Single replacements in a nanobody designed against a RelE/ParE family toxin

The target was a type II toxin-antitoxin system RelE/ParE family toxin from Reichenbachiella.

Target sequence: MAKQVIWTNTAREERQKILEKYFKRDGHKNECKKLAFLIRSNVKFLSNYNFAGIESSYSGMRETTCGSCTLFYKIRNSSLTITGIFENRSKK

Starting nanobody sequence: QVQLQESGGGLVQPGGSLTLSCAASGYDFTIYATGWFRQAPGKENEGVAAISSRSGRTTYADSVKGRFTISRDNAKDTVYLRMNSLKPEDTAIYYCASYVRDRSTGKYYIYWGQGTQVTVSS

Backbone model:
Amino acid sequence: MAKQVIWTNTAREERQKILEKYFKRDGHKNECKKLAFLIRSNVKFLSNYNFAGIESSYSGMRETTCGSCTLFYKIRNSSLTITGIFENRSKK
Amino acid sequence: QVQLQESGGGLVQPGGSLTLSCAASGYDFTIYATGWFRQAPGKENEGVAAISSRSGRTTYADSVKGRFTISRDNAKDTVYLRMNSLKPEDTAIYYCASYVRDRSTGKYYIYWGQGTQVTVSS
């Protein structure tokens, strides 16, 4: 069963700012579309299948690379909450 | 470094068969779940099949149940998707993904392959 996906208000605002930045920077909008697709795909992965043996009582924040961004999230038995997303500034 | 690489895509007639491979490196994929996802032109990404960590339990999307089989070969560090009775609506780019704990940070990351095209033409 897929988990309910919840974006916090903060995370939604952060996502919008990043996508607007990419849209303005990318004259063909391809990089914005690629990033948007990758964000949706990572969220879909986390919500649809119990792939990683996530503990049922997990209370800490996890993070994952999402293209040039980092996605912050919490997984519960019935919900996936996206708590933040920010653009990585360094490739180190 | 964690890497996933898909292969085995191609052009096939309706009713035909293909087997996709997802070769994993840089981690012990046998203790992490691996999933197959697909994106058709103009559509959102959807989950197709997954094989869970350790236990090897499998999950399938309703649209592919009975036609697709996911399996794992631990000796080759490879996950397979056997696709039978292919239909034009199975046409998509197929991606494998795994949710892996980075030993140095203790944090979990989703790693995606680059994708392999499957085309089922009538």
């Amino acid at each position: 069963m897929a988990k309910q996906v919840i974006w916090t208000n903060t995370a939604r605002e952060e996502r919008q700012k990043i996508l607007e930045k990419y849209f303005k920077r990318d004259g063909h909008k391809n990089e914005c579309k690629k990033l948007a697709f990758l964000i949706r795909s990572n969220v879909k992965f986390l919500s649809n299948y119990n792939f990683a043996g996530i503990e049922s009582s997990y209370s800490g924040m996890r993070e994952t690379t999402c293209g040039s961004c980092t996605l912050f999230y919490k997984i519960r038995n019935s919900s996936l909450t996206i708590t933040g997303i920010f653009e990585n500034r360094s490739k180190k | 470094q964690v890497q996933l690489q898909e292969s085995g895509g191609g052009l096939v007639q309706p009713g035909g068969s293909l087997t996709l491979s997802c070769a994993a490196s840089g981690y012990d994929f046998t203790i992490y779940a691996t999933g197959w996802f697909r994106q058709a032109p103009g559509k959102e990404n959807e989950g197709v099949a997954a094989i869970s960590s350790r236990s090897g339990r499998t999950t399938y999307a309703d649209s592919v149940k009975g036609r697709f089989t996911i399996s794992r070969d631990n000796a080759k560090d490879t996950v397979y998707l056997r696709m039978n009775s292919l239909k034009p609506e199975d046409t998509a780019i197929y991606y494998c993904a795994s949710y892996v704990r980075d030993r140095s940070t203790g944090k979990y990351y989703i790693y995606w392959g680059q994708g392999t095209q499957v085309t089922v033409s009538s």

All structures and outcomes below came from computational prediction, and none was measured in an experiment.

Variant 1. The framework replacement A97→M decreased predicted affinity relative to the starting design, which remained the parent sequence. The binder's alanine had rested against target F45, and with methionine the nanobody could not be placed reliably on the target. A methyl group can sit close to an aromatic ring, and the longer side chain probably needed more room than this spot offered.

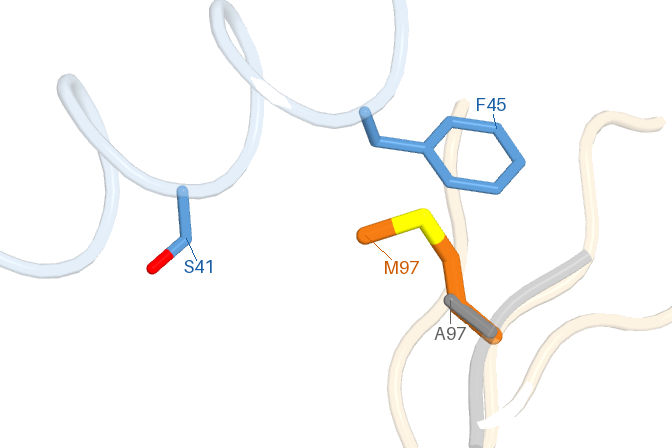
Binder A97→M beside target S41 and F45, with the old side chain in gray, the new one in orange and target residues in blue. Dashes in these pictures mark polar contacts in a single prediction; the description keeps to bonds found in a majority of the models.

Variant 2. With I110→N in CDR3, predicted affinity decreased, and the parent sequence was kept. Isoleucine had packed against target N42, F45 and L46, a largely hydrophobic patch on a helix. The variant gave no dependable binding geometry. Asparagine is of similar length but polar, so it plausibly made a poor cover for the phenylalanine and leucine.

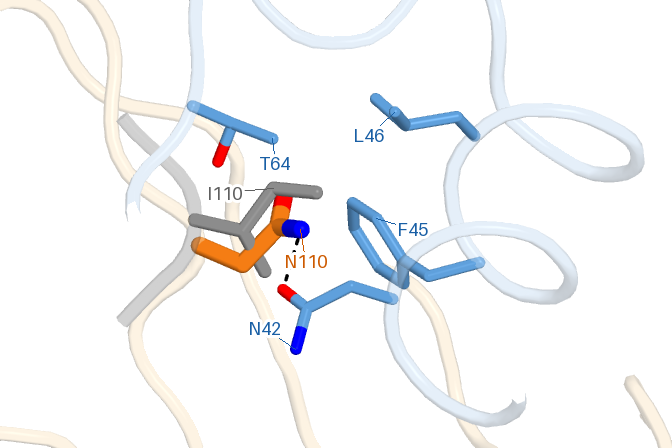
Binder I110→N with target N42, F45, L46 and T64.

Variant 3. K107→R in CDR3 left predicted affinity about the same and was not carried forward. Lysine had lain against target E63 and formed a salt bridge with it. Arginine preserved the positive charge, which may explain the tolerance, although the modelled complex was too uncertain to show whether the bridge survived.

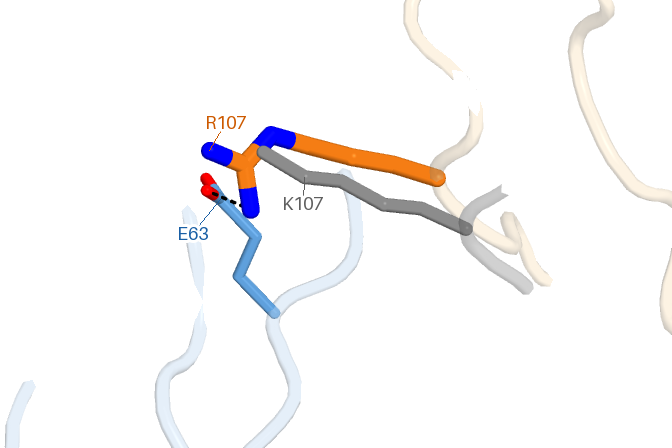
Binder K107→R next to target E63.

Variant 4. Predicted affinity was essentially unchanged by Y109→K in CDR3, so tyrosine stayed. Lysine packed against target T65 as tyrosine had, and binder F37 gained a contact with target K44. The aromatic ring appeared dispensable here, perhaps because the hydrocarbon portion of lysine could cover the threonine about as well.

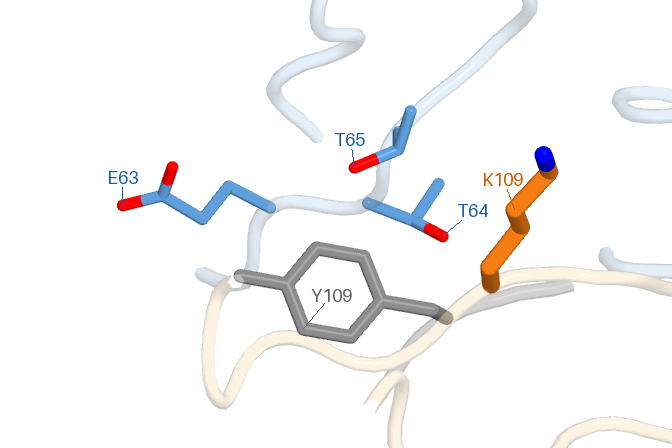
Binder Y109→K alongside target E63, T64 and T65.

Variant 5. A50→I in CDR2 produced a large increase in predicted affinity, and this variant became the parent sequence. Alanine had contacted target F51, whereas isoleucine lay against target N48 and Y49, and the nanobody shifted on the target. Binder A33 and Y99 both gained packing with target Y49, and binder F37 with target K44. The larger, branched hydrophobic side chain may have filled space that alanine left open and settled the binder around Y49. Its direct contacts could not be separated from the effect of the shift.

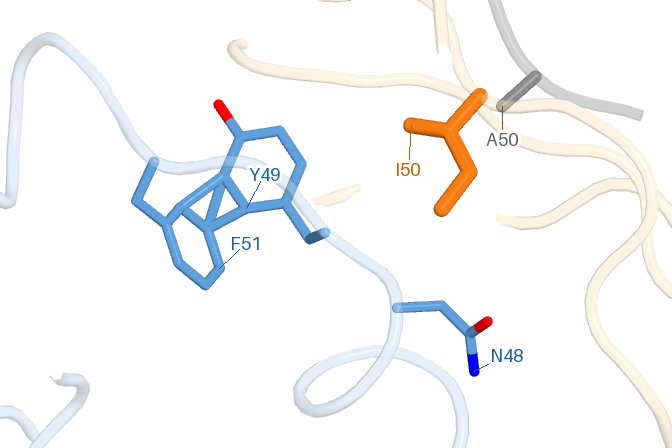
Binder A50→I with target N48, Y49 and F51.

Variant 6. K107→Q in CDR3 decreased predicted affinity sharply and was dropped. In the parent sequence, lysine now only grazed target E63, and the glutamine variant had no reliable docking arrangement. So faint a contact did not explain so large a loss. Since arginine had been tolerated in the starting design, a positive charge near the glutamate may have mattered even without close packing.

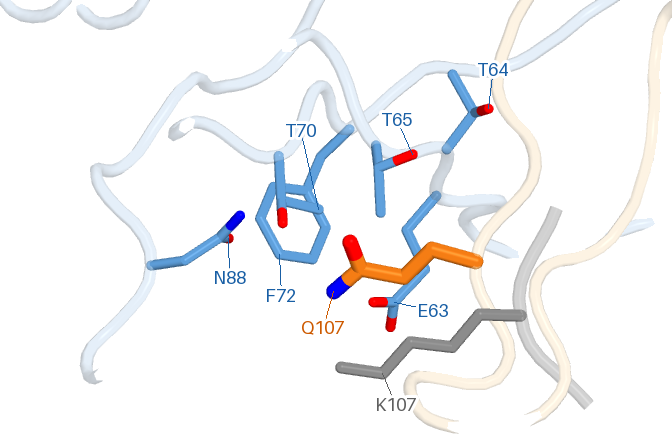
Binder K107→Q, laid onto the earlier design's pose, with target residues including E63, T64 and T65.

Variant 7. Predicted affinity decreased with Y99→V in CDR3, and tyrosine was retained. It had packed against target F45, L46, Y49 and F51 and made a hydrogen bond to target Y73. Valine kept F45 and Y49 but lost the rest. The short side chain apparently could not span this hydrophobic surface, and it had no hydroxyl to offer, though the cost of the missing hydrogen bond was not isolated.

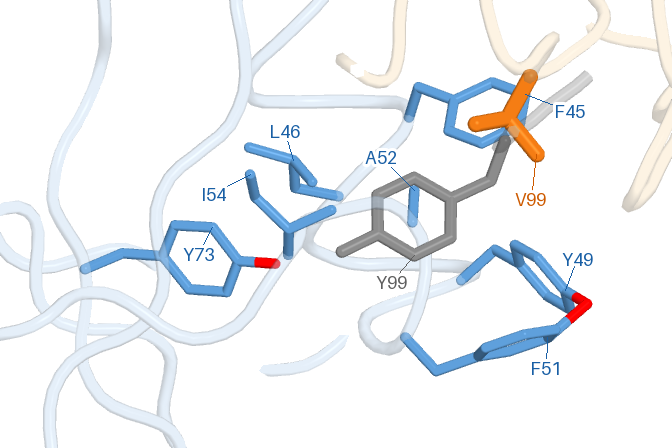
Binder Y99→V among target F45, L46, Y49, F51 and Y73.

Variant 8. I110→S in CDR3 caused a large decrease in predicted affinity, leaving the parent sequence in place. Isoleucine had still covered target N42, F45 and L46, while the serine variant yielded no trustworthy complex. Serine is both smaller and more polar. Together with the asparagine result, this suggested that the patch needed a substantial nonpolar partner.

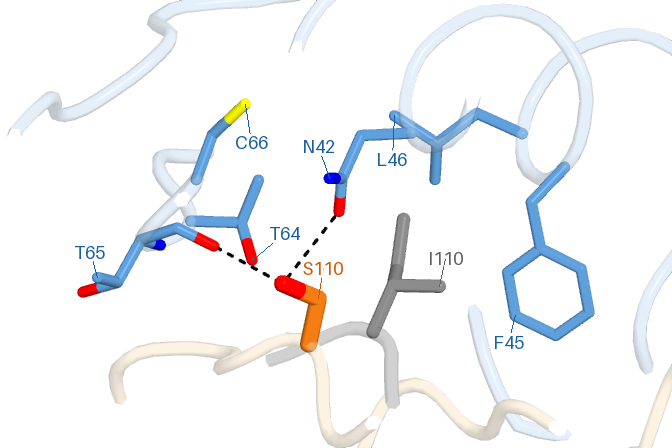
Binder I110→S with target residues including N42, F45, L46 and T64.

Variant 9. With Y109→D in CDR3, predicted affinity decreased steeply, and the replacement was discarded. Tyrosine had leaned on target T65, and the variant's placement was too uncertain for new contacts to be read. Lysine had been accepted here, so loss of the ring was an unlikely sole cause. Aspartate offers little nonpolar surface, and its negative charge may have been unfavorable near target E63 on the same strand as T65.

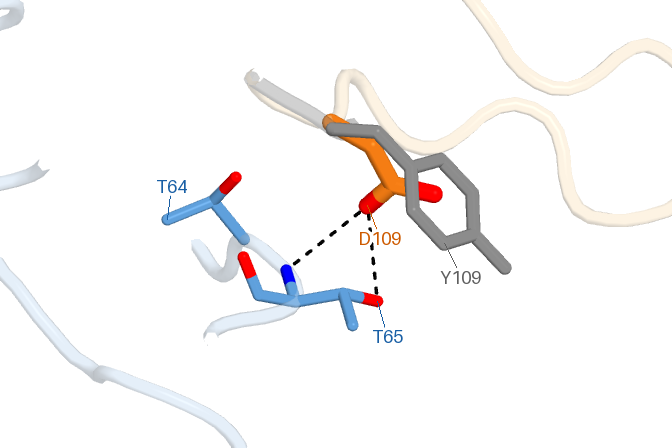
Binder Y109→D beside target T64 and T65.

Variant 10. The framework replacement A97→I greatly decreased predicted affinity, so alanine was kept. Its contact with target F45 gave way to a complex with no well-defined orientation. Both flexible methionine and branched isoleucine had now fared worse despite being hydrophobic, which pointed to a limit on size at this position.

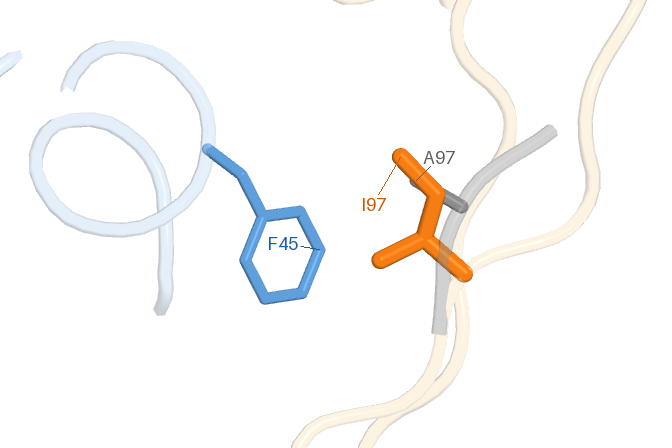
Binder A97→I next to target F45.

Variant 11. G35→H in CDR1 led to a large decrease in predicted affinity and was not adopted. Glycine had made only glancing contact with target F45, and no convincing bound arrangement emerged with histidine. The lack of a side chain may have been the useful feature, leaving space for the target's ring that an imidazole would crowd.

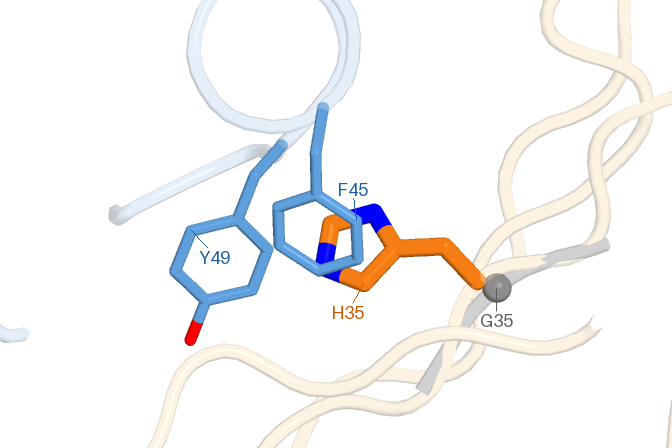
Binder G35→H, superimposed on the earlier design's pose, with target F45 and Y49.

Variant 12. Predicted affinity decreased strongly with G35→K in CDR1, and the parent sequence again stood. Where glycine had just brushed target F45, lysine left the binding geometry unresolved. A flexible chain was thus poorly tolerated, as a ring had been. Crowding seemed likely, although burial of a polar group or disturbance of the nanobody's own fold could also have contributed.

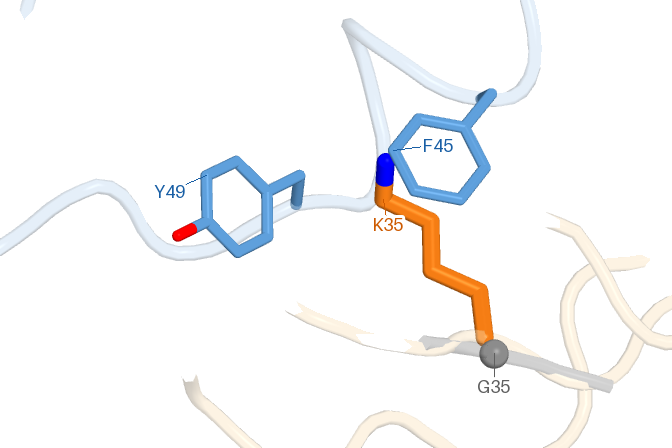
Binder G35→K, superimposed on the earlier design's pose, with target F45 and Y49.

Variant 13. F29→Y in CDR1 increased predicted affinity and was carried into the parent sequence. Neither residue made steady contact with the target. Elsewhere, backbone hydrogen bonds appeared from binder N45 to target K44 and from binder Y108 to target T65. Binder Y99 lost its packing with target L46 and its hydrogen bond to target Y73, and binder Y108 lost its packing with target R62. The added hydroxyl may have acted indirectly through loop conformation, but these mixed changes did not clearly explain the gain.

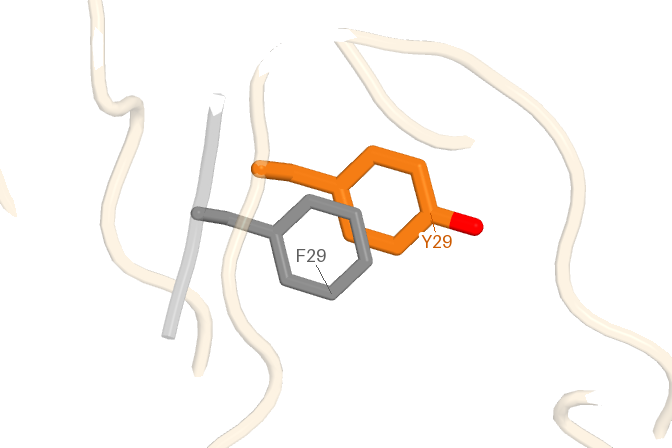
Binder F29→Y, with no target residue close enough to be drawn.

Variant 14. Y109→H in CDR3 made no appreciable difference to predicted affinity, and tyrosine remained. Histidine took over the packing against target T65. Tyrosine, lysine and histidine had all served here, suggesting that the position accepted varied shapes provided they could cover the threonine without bringing a negative charge.

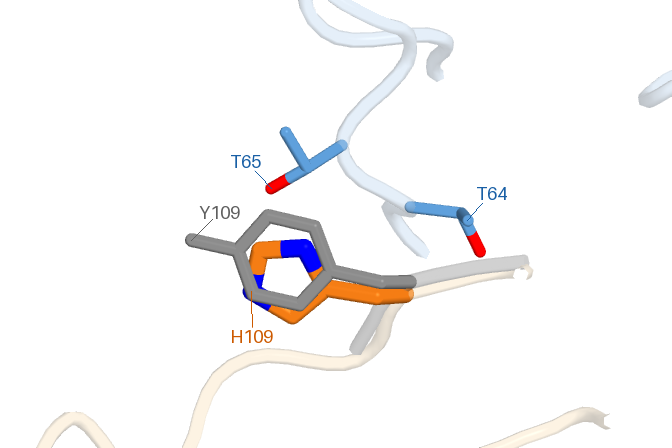
Binder Y109→H beside target T64 and T65.

Variant 15. With I110→L in CDR3, predicted affinity decreased greatly, so isoleucine was retained. Leucine still packed against target N42, F45 and L46, but it lost the contact that isoleucine now made with target T64. A salt bridge between binder E44 and target K44 also disappeared. Because the two side chains are isomers, shape was the likely cause: branching next to the backbone may have let isoleucine fit against both the helix and the neighboring strand.

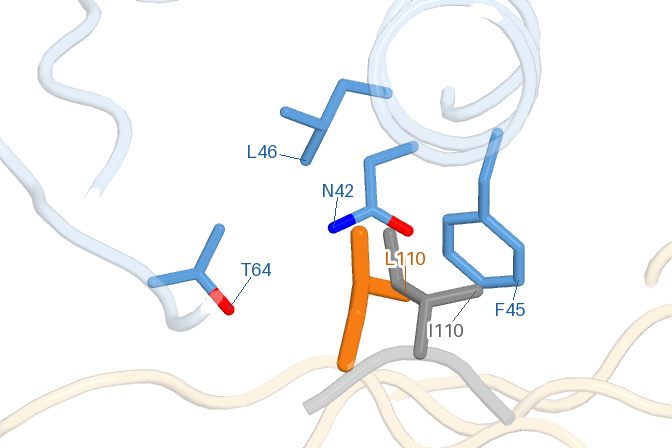
Binder I110→L with target N42, F45, L46 and T64.

Variant 16. Predicted affinity held about level with Y108→R in CDR3, and the parent sequence was unchanged. Tyrosine had packed against target I54 and bonded to target T65 through its own backbone. Arginine kept the hydrogen bond between the two backbones but lost the packing and the additional bond to T65. The tyrosine ring therefore seemed to contribute little.

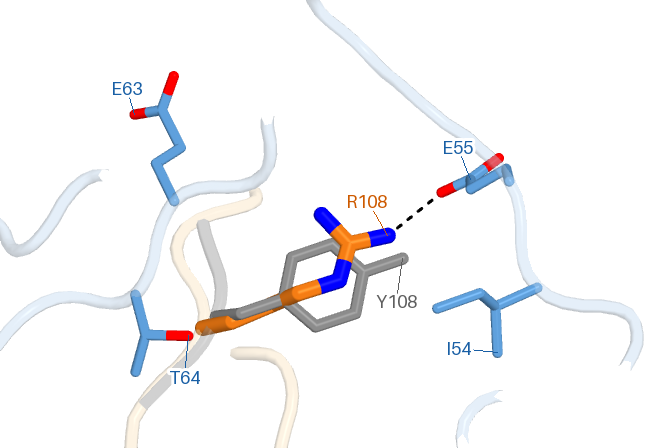
Binder Y108→R near target I54, E55, E63 and T64.

Variant 17. Y108→Q in CDR3 gave much the same predicted affinity as the parent sequence and was not kept. Like arginine, glutamine retained only the main-chain pairing with target T65, while binder Y99 regained its hydrogen bond to target Y73. Similar results for aromatic, charged and neutral polar residues were consistent with a position that worked mainly through its backbone.

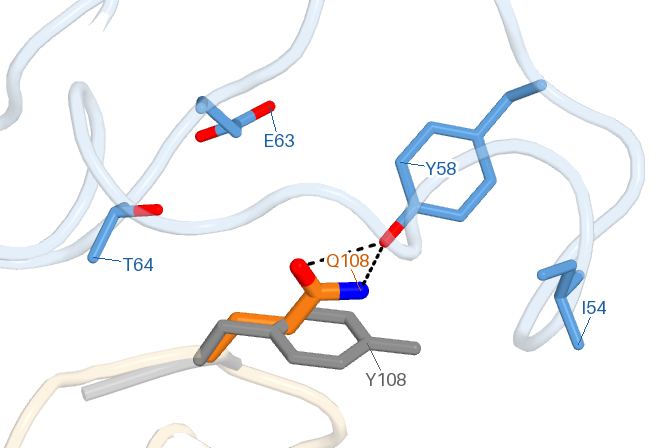
Binder Y108→Q near target I54, Y58, E63 and T64.

Variant 18. R54→K in CDR2 left predicted affinity roughly where it was, and arginine stayed. It had only skimmed target G53, and lysine made no persistent target contact. Exchanging one long, positive side chain for another at the edge of the interface probably disturbed very little.

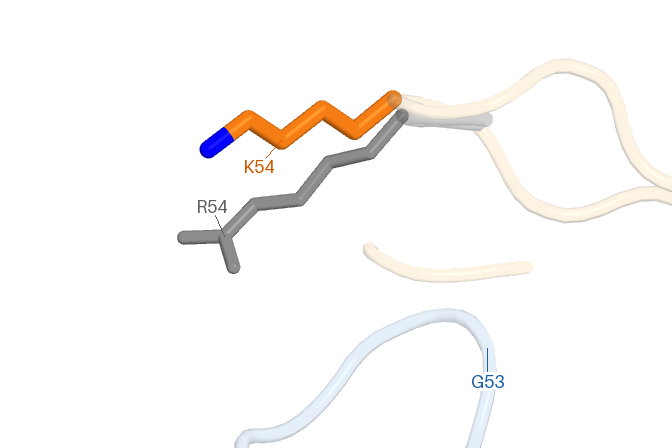
Binder R54→K next to target G53.

Variant 19. Predicted affinity increased with Y32→S in CDR1, and the replacement was kept. Tyrosine had lightly touched target Y49 and I54, and serine was similarly marginal against target Y49 and E55. Elsewhere, binder A33, I50 and S52 all gained packing with target F51. Binder I50 lost target Y49, binder N45 lost its backbone hydrogen bond to target K44, and binder Y108 lost its main-chain pairing with target T65. Removing a bulky, weakly engaged ring may have allowed CDR1 and CDR2 to close around F51.

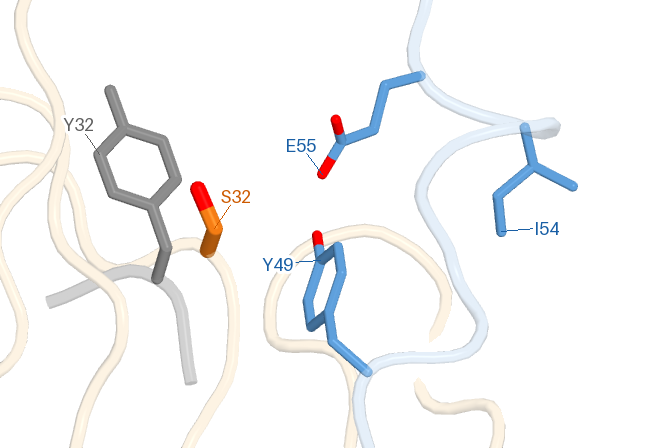
Binder Y32→S with target Y49, I54 and E55.

Variant 19 was the best design overall. It combined A50→I, F29→Y and Y32→S, showed a large increase in predicted affinity over the starting design, and had a confidently modelled interface.

Final nanobody sequence: QVQLQESGGGLVQPGGSLTLSCAASGYDYTISATGWFRQAPGKENEGVAIISSRSGRTTYADSVKGRFTISRDNAKDTVYLRMNSLKPEDTAIYYCASYVRDRSTGKYYIYWGQGTQVTVSS

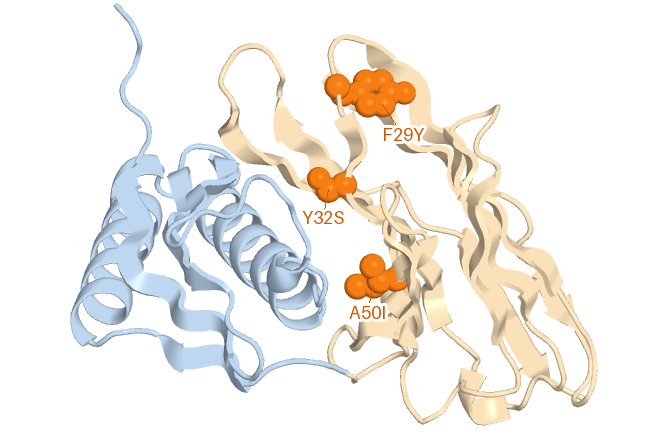
The whole final complex, with the target in pale blue, the binder in pale orange and the side chains that differ from the start as orange spheres.

The predictions favored a binder that closely covered the target's hydrophobic surface at F45, L46, Y49 and F51. In the final model, binder F37, A97, Y99, I110 and W112 surrounded target F45, while binder A33, I50, S52, R57 and T59 gathered around target F51. Within the binder, position 110 favored isoleucine specifically, position 99 favored the long reach of tyrosine over valine, and position 50 favored isoleucine over alanine. Small residues did best at other binder positions: glycine at 35, alanine at 97 and serine at 32. Tyrosine at 29 helped without steady target contact. Binder F37 and W112 were never replaced, so their importance was inferred from contacts alone.

Along the target strand from R62 to T65, the predictions favored a positive residue at binder position 107, where lysine formed a salt bridge with target E63 in the final model. Binder position 108, whose backbone finally paired with that of E63, tolerated varied side chains, and position 109 accepted tyrosine, lysine or histidine against target T65. The binder changes they disfavored were added bulk at 35 or 97, a polar residue or even leucine at 110, a short side chain at 99, loss of the positive charge at 107, and aspartate at 109.